# Fitting a minibinder to an AraC/XylS-type helix-turn-helix domain

This site posed a problem of mixed chemistry: exposed hydrophobic side chains lay among several arginines and a few acidic residues. A binder had to cover the greasy parts while leaving nearby charges with either a partner or access to water. The target was an HTH araC/xylS-type domain-containing protein from an unclassified Vulcanococcus, and the binder was an 80-residue helical miniprotein. Nothing was measured in a lab, so every structure and outcome here is a computational prediction.

Target sequence: MDGNTITALQAKADLAAIRHTIHQRRFEWLTPESLCAGLRIPRSRAEAILAELAGTCLQEEIWSIKASVLYTTIADDPGADLELLLRQVGFDSVFQACSIFRHCYGMTPMRFRVQCQRVWRQSLAA

Starting binder: MTKKERILEYLVELIEEAKENGHPLTRDDAEDFVYFILGKFFGDDGDEEEVDEIVEEAAELSDDIEIQFIYAALILLDRR

A model of the two together, with the target as the first chain:
């Protein structure tokens, strides 16, 4: 096993650690800087890993994982207070959070909630 | 403080948050704002058709997105 193979394995392990840590801290206000400080990885290395292995950046990765938490939470409880949820996930702007969710899922969390409620009501009637 | 005054203060807060975070405001944000005020101030989940009508009516009244938010709030208050 040569040095390029070991380096590639280390980069994949770092990517997994980055993603795992974002998910563990999903209800915190996170920045690329605070994430990297907690991981003890230089931001430049984390950004390079994400660019090369995932085609994204740290900020987008943080937003994407937070959006997925919103998705599953709304699907599991469409009656939840959405503004409170958006703030609990750690977005500073509720409009930004809705825009990010739309980017990931093709609709805002408000429309997604309405669809989840409609499906729930239809399943009860059936 | 009146419900209208509370809603407009809330709007200012949300617009300023967006600006501080570099988020450009869009018509989708106006739609979301109407849903937020329905839930927060009226306990109402909202109806997609009504929300779309309100946002579209507001957009006909101004090309300025921030003014569209104000009109959307006023139109909703008039309907309620």
């Amino acid at each position: 096993m040569d040095g390029n193979t070991i380096t590639a394995l280390q980069a994949k392990a770092d990517l997994a650690a980055i993603r795992h840590t974002i998910h563990q801290r999903r209800f915190e206000w996170l920045t690329p800087e605070s994430l990297c400080a907690g991981l003890r990885i230089p931001r430049s290395r984390a950004e390079a890993i994400l660019a090369e292995l995932a085609g994204t950046c740290l900020q987008e990765e943080i937003w994407s994982i937070k959006a997925s938490v919103l998705y599953t939470t709304i699907a599991d409880d469409p009656g939840a207070d959405l503004e409170l949820l958006l703030r609990q996930v750690g977005f500073d702007s509720v409009f930004q959070a809705c825009s990010i969710f739309r980017h990931c899922y093709g609709m805002t969390p408000m429309r997604f909630r309405v669809q989840c409620q409609r499906v729930w009501r239809q399943s009860l009637a059936a | 403080m009146t419900k209208k005054e509370r809603i407009l203060e809330y709007l200012v807060e949300l617009i300023e948050e967006a600006k501080e975070n570099g988020h450009p405001l869009t018509r989708d944000d106006a739609e979301d704002f109407v849903y937020f005020i329905l839930g927060k101030f009226f306990g109402d989940d909202g109806d997609e058709e009504e929300v779309d009508e309100i946002v579209e009516e507001a957009a006909e009244l101004s090309d300025d997105i921030e003014i569209q938010f104000i009109y959307a709030a006023l139109i909703l208050l008039d309907r309620r």

In the starting model, binder Leu14, Phe33, Phe36 and Phe69 gathered around target Val94 and Phe95, while acidic binder residues faced target Arg87, Arg102 and Arg111. Each round changed the current lead, initially this starting binder, and was compared with it.

## Helix 2 and the start of helix 3

Round 1 made E31S and Y35L in helix 2, and the pair was predicted to be severely damaging. Binder Glu31 had formed a salt bridge with target Arg111, and binder Tyr35 had rested against target Met110. The variant could not be placed reliably on the target. Losing a charge and an aromatic surface together could explain that, but their effects were not separated.

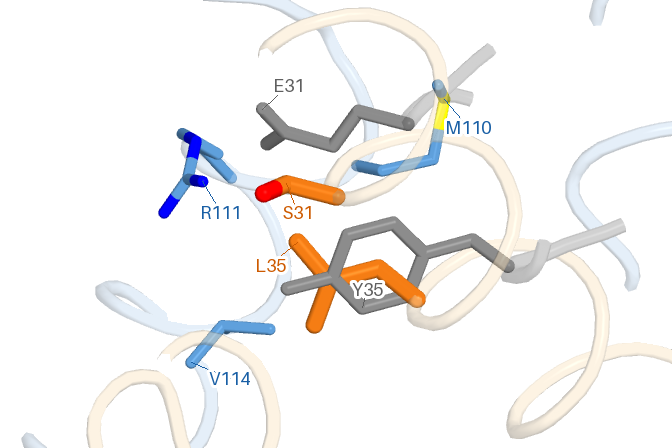
Y35L and E31S near target Met110, Arg111 and Val114, with old side chains in gray, new ones in orange and target residues in blue. Each close-up shows one of several predicted models, with close polar atoms joined by dashes; the text follows the consensus of the predictions, so the two can differ.

Round 2 combined G39E in helix 2 with E48P in helix 3, and predicted affinity was higher. Binder Gly39 had made no consistent contact, whereas Glu39 formed a salt bridge with target Arg113 and a hydrogen bond to the backbone of target Leu82, despite lying near the like charge of target Asp81. Binder Pro48 gave up the glutamate's salt bridge with target Arg111 and instead packed against that arginine and Val114. Proline is often comfortable at the start of a helix, where its missing backbone NH costs little. Either substitution could have supplied the gain, and both entered the current lead.

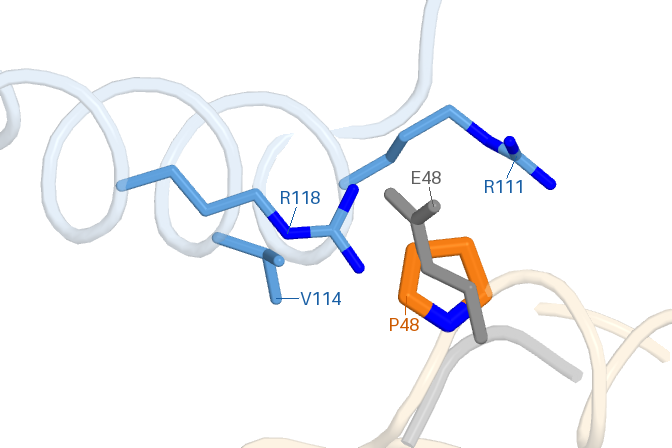
E48P beside target Arg111, Val114 and Arg118.

## Helix 1 and its neighbors on helix 2

In round 3, E17L was strongly disfavored by the calculation. Binder Glu17, on helix 1, had paired with target Arg87 and leaned on target Ser93. With leucine there, no dependable binding arrangement emerged, suggesting that hydrophobic bulk could not replace the ion pair.

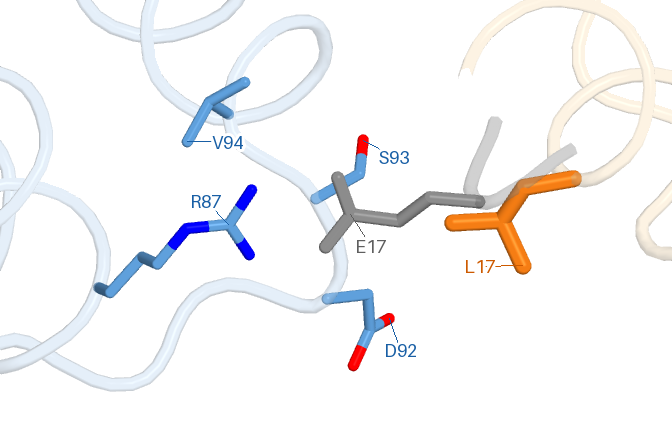
E17L laid onto the earlier design's pose, near target Arg87, Asp92, Ser93 and Val94.

Round 4 brought Y10R, N21L and D28E, which together were expected to hurt badly. On helix 1, binder Tyr10 had packed and hydrogen-bonded with target Glu83, and Asn21 had hydrogen-bonded to the backbone of target Asp92. On helix 2, binder Asp28 had paired with target Arg102. An arginine facing Glu83 looked reasonable on charge alone, but the complex became too uncertain to interpret, and no single substitution could be blamed.

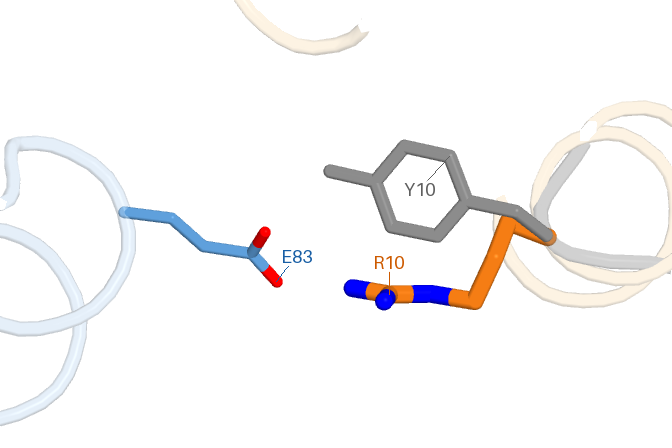
Y10R laid onto the earlier design's pose, beside target Glu83.

With N21R, Y35D and F36M in round 5, predicted affinity was much lower. Binder Arg21 kept the backbone hydrogen bond to target Asp92. Binder Asp35 gained a salt bridge with target Arg111 and a hydrogen bond to Thr108, but lost the tyrosine's packing on Met110. Binder Phe36 had spanned target Glu83, Leu86, Val94, Cys98 and Met110, while Met36 reached only Val94, Phe95 and Met110. The new polar contacts may have been poor compensation for removing neighboring aromatic rings.

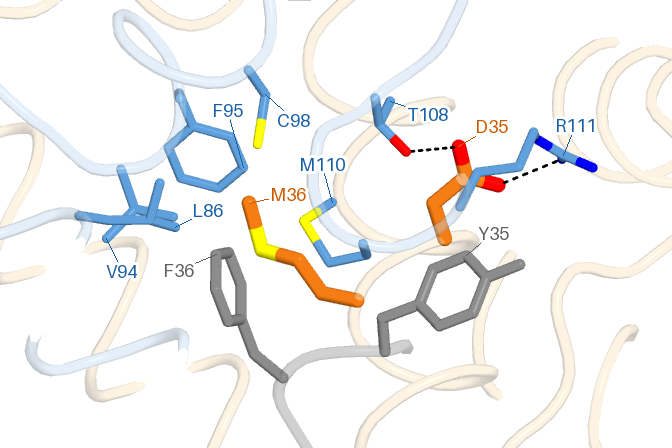
F36M and Y35D near target Leu86, Val94, Phe95, Cys98, Thr108, Met110 and Arg111.

Round 6 tested E17Q, and the calculation disfavored it heavily. Binder Gln17 still touched target Ser93, but the salt bridge with target Arg87 was gone, and binder Asp32 also lost its hydrogen bond to target Thr108. Since glutamine nearly matches glutamate in size and shape, this pointed to the negative charge as the feature that mattered.

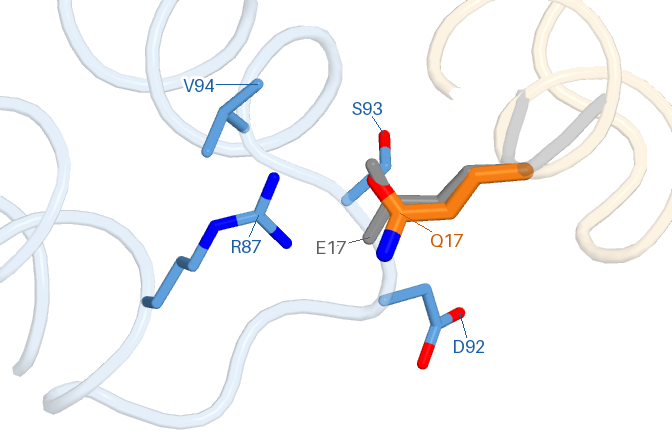
E17Q near target Arg87, Asp92, Ser93 and Val94.

E17K, in round 7, was predicted to be very damaging. It put a positive charge where the binder's glutamate had met target Arg87, and the model found no convincing placement. Repulsion may have contributed, but what leucine, glutamine and lysine all lacked was a carboxylate.

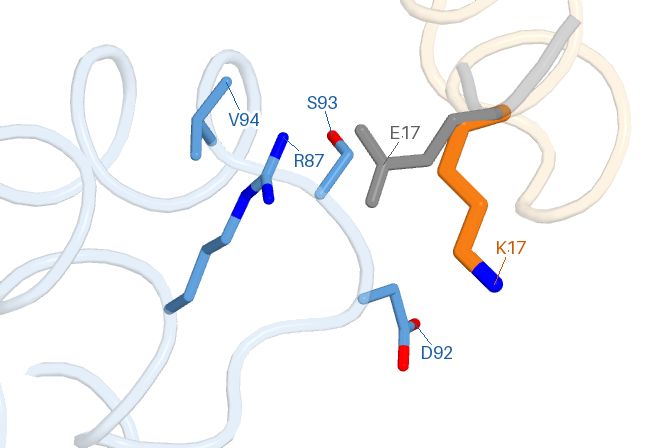
E17K near target Arg87, Asp92, Ser93 and Val94.

For A18M in round 8, predicted affinity fell sharply. Binder Ala18, on helix 1, had only grazed target Ser93 and Phe95, and the methionine variant gave no trustworthy complex. Crowding was a plausible cause, since a residue with little contact does not necessarily have room to grow.

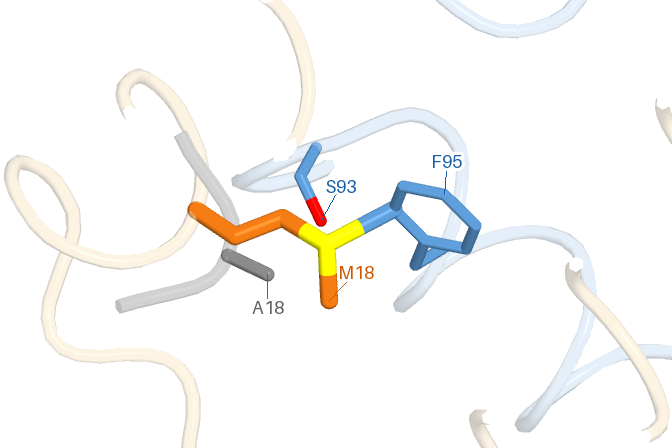
A18M beside target Ser93 and Phe95.

## The loops and the middle of helix 2

Round 9 joined D32I in helix 2 to D45E and G46Y in the following loop, a set expected to hurt. Binder Ile32 preserved the aspartate's packing on target Phe95, Cys98 and Met110, but not its salt bridge with Arg102 or hydrogen bond to Thr108. Binder Glu45 left target Arg113 and Gln117 for a salt bridge with Arg121. Binder Tyr46 covered target Met110, Arg111 and Val114, where glycine had merely brushed Val114. The added packing apparently did not repay the disturbed polar network.

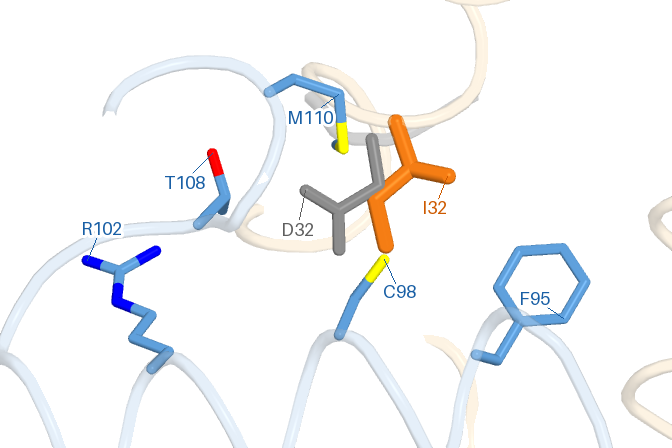
D32I among target Phe95, Cys98, Arg102, Thr108 and Met110.

The calculation disfavored round 10, which paired H23Q with E39N. In the loop after helix 1, binder Gln23 kept the histidine's packing on target Phe95 and Gln96 and added hydrogen bonds to their backbone and to Ser93. Binder Asn39, however, lost the salt bridge with target Arg113 and the hydrogen bond to the Leu82 backbone. This was consistent with a useful role for Glu39, although the substitutions were not tested apart.

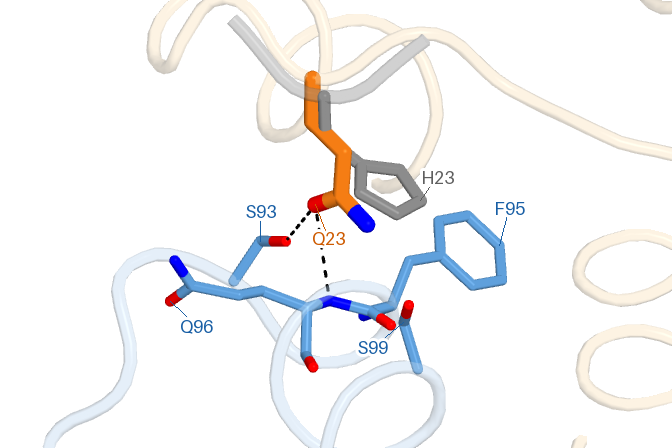
H23Q near target Ser93, Phe95, Gln96 and Ser99.

Round 11 made Y35R, and predicted affinity dropped steeply. Binder Tyr35 had lain against target Thr108 and Met110, but arginine found no lasting contact. The binder shifted, separating its Tyr10 from target Glu83 and breaking the salt bridge between its Glu17 and target Arg87. Leucine and aspartate at this position had also appeared in poorly rated variants, so the loss of the ring's packing was a likely common factor.

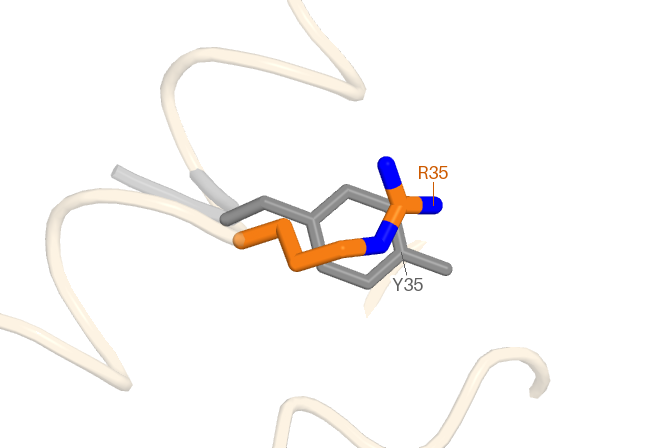
Y35R with the old binder laid onto the new pose, where no target residue was close enough to be drawn.

## Around target Phe95 and along the flanks

F33A, in round 12, was predicted to be advantageous. Binder position 33, on helix 2, touched target Phe95 both before and after losing its ring. Binder Ala18 now packed against Phe95 too, while binder Lys40 lost its salt bridge with target Glu83. The smaller side chain may have let the target's ring settle better between the helices. Ala33 became part of the current lead.

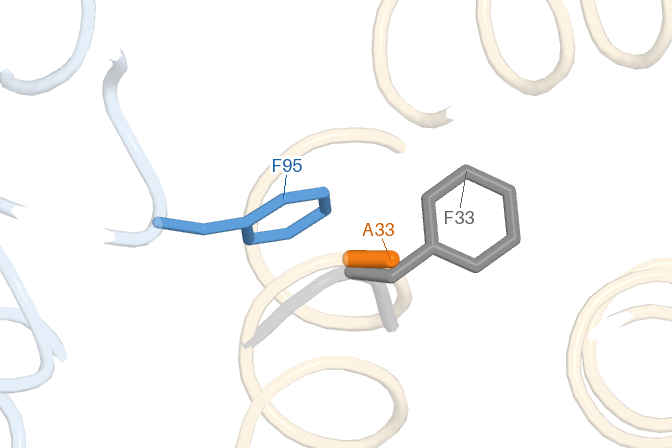
F33A beside target Phe95.

Round 13 introduced N21R, G46I and D47Q, and predicted affinity was lower. Binder Arg21 retained the backbone hydrogen bond to target Asp92 but not the packing. In the loop, binder Ile46 packed on target Val114, and Gln47 offered target Arg118 a hydrogen bond in place of the aspartate's salt bridge. Binder Glu39 also lost its bond to the target Leu82 backbone. The lost charge or the replacement of a flexible glycine could have contributed.

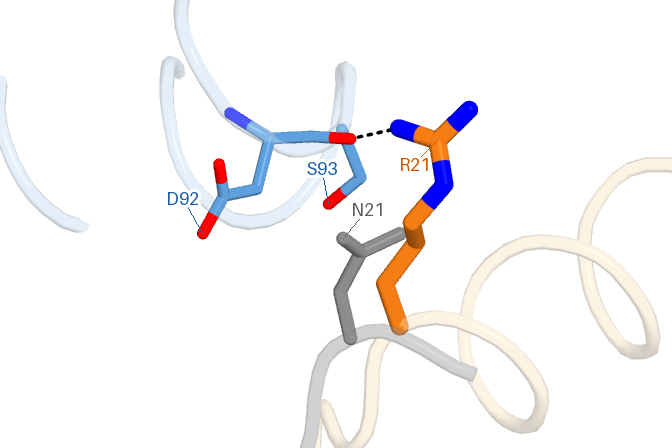
N21R beside target Asp92 and Ser93.

Round 14 made D29S and F36L in helix 2, and they were predicted to be tolerated, with essentially no change. Binder Ser29 touched target Phe95 as aspartate had. Binder Leu36 kept target Glu83 and Val94 but no longer reached Leu86, Phe95, Cys98 or Met110. The phenylalanine's broad footprint thus seemed dispensable in this setting, though the current lead stayed as it was.

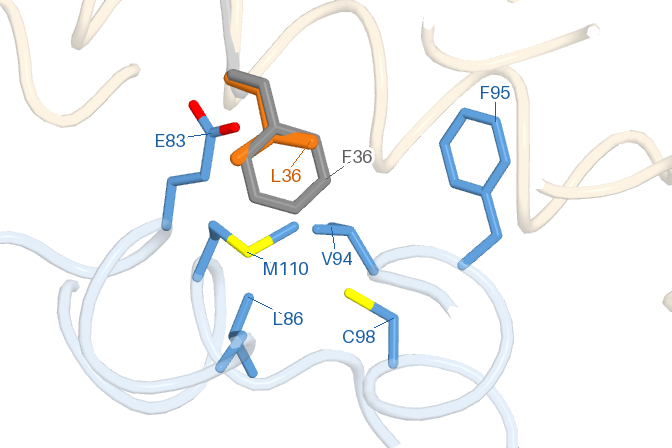
F36L near target Glu83, Leu86, Val94, Phe95, Cys98 and Met110.

Together, A18I, D32Q and P48Q in round 15 were expected to hurt severely. They enlarged binder Ala18 beside target Phe95, neutralized binder Asp32 opposite target Arg102, and removed the proline lying on target Arg111 and Val114. Each was a plausible liability, and without a reliable complex they could not be distinguished.

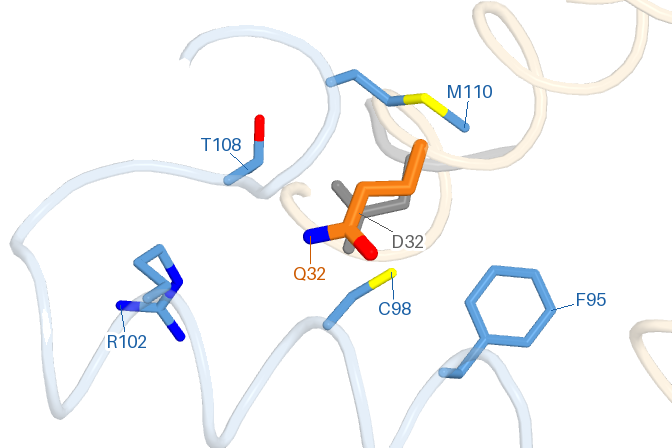
D32Q near target Phe95, Cys98, Arg102, Thr108 and Met110.

Round 16 tried L14Q, E49K and F69Y, a combination strongly disfavored by the calculation. Binder Leu14 on helix 1 and Phe69 on helix 4 had both pressed against target Phe95, while Glu49 on helix 3 had no regular partner on the target. The variant's placement was uncertain. Polar groups beside the target's ring may have been costly, though the charge reversal could not be excluded.

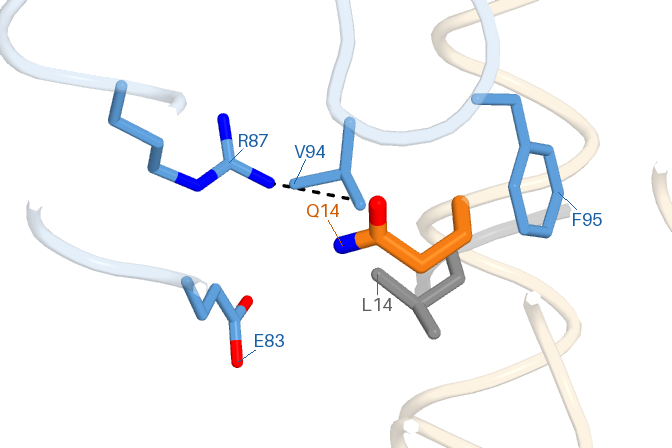
L14Q near target Glu83, Arg87, Val94 and Phe95.

In round 17, D32N alone gave a far lower predicted affinity. Binder Asn32 still packed on target Phe95, Cys98 and Met110, but lost both the Arg102 salt bridge and the Thr108 hydrogen bond. Isoleucine and glutamine had also removed this carboxylate, and the close match in shape here made the clearest case for its importance.

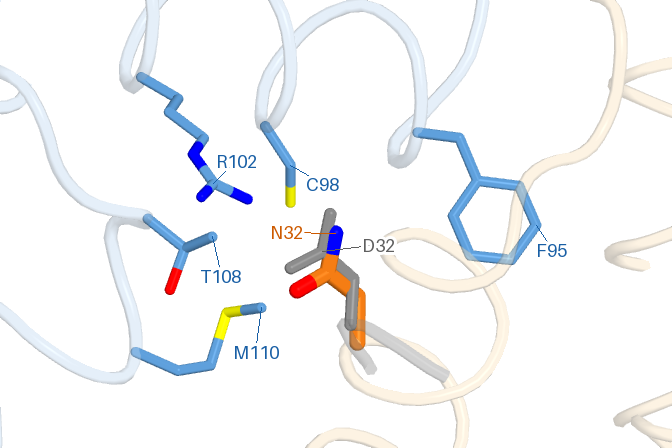
D32N among target Phe95, Cys98, Arg102, Thr108 and Met110.

Round 18 combined D29E, F36L and K40R in helix 2, and they were expected to help. Binder Glu29 maintained contact with target Phe95, and Leu36 again narrowed its packing to target Glu83 and Val94. Binder Arg40 formed a salt bridge with Glu83, which lysine had been barely reaching. Binder Glu39 also gained packing on target Leu82 and a hydrogen bond to the Glu83 backbone. Arginine's longer reach offered an explanation, but no variant isolated it. All three substitutions were kept.

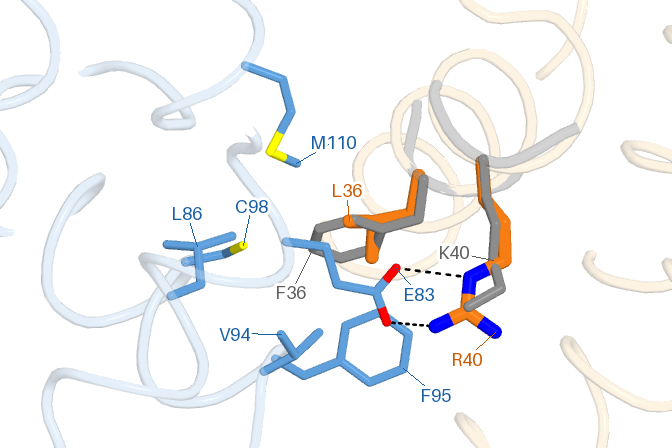
F36L and K40R near target Glu83, Leu86, Val94, Phe95, Cys98 and Met110.

## The whole interface

The round 18 design was the best overall, carrying D29E, F33A, F36L, G39E, K40R and E48P. Its modelled interface was confident, and the calculation favored it over the start by a wide margin.

Final binder: MTKKERILEYLVELIEEAKENGHPLTRDEAEDAVYLILERFFGDDGDPEEVDEIVEEAAELSDDIEIQFIYAALILLDRR

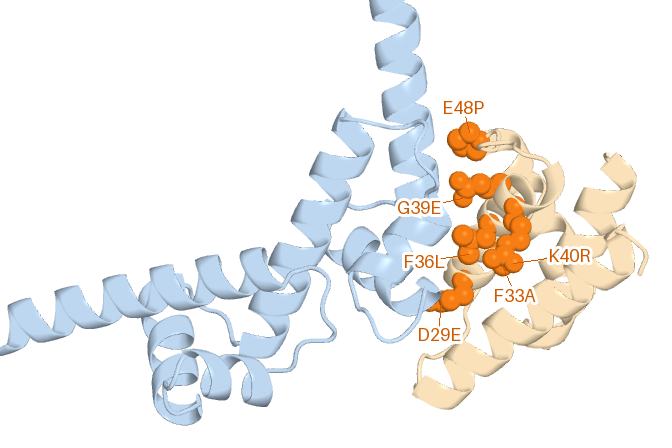
The final complex, with the target in pale blue, the binder in pale orange and side chains that differ from the start as orange spheres.

The predictions favored a close-fitting pocket for target Phe95, lined by nonpolar binder residues such as Leu14, Leu25 and Phe69, with small alanines at 18 and 33. They also favored tyrosine at binder position 35, against target Thr108 and Met110, while leucine sufficed at 36.

Around that pocket, the best-supported requirements were carboxylates: binder Glu17 for target Arg87, and binder Asp32 for target Arg102 and Thr108. Binder Glu39 facing target Arg113, Arg40 facing target Glu83 and Pro48 against target Val114 were favored only as parts of combinations. The predictions argued most clearly against neutralizing binder positions 17 or 32, even with look-alike amides, putting a positive charge at 17 or 35, and adding bulk at 18.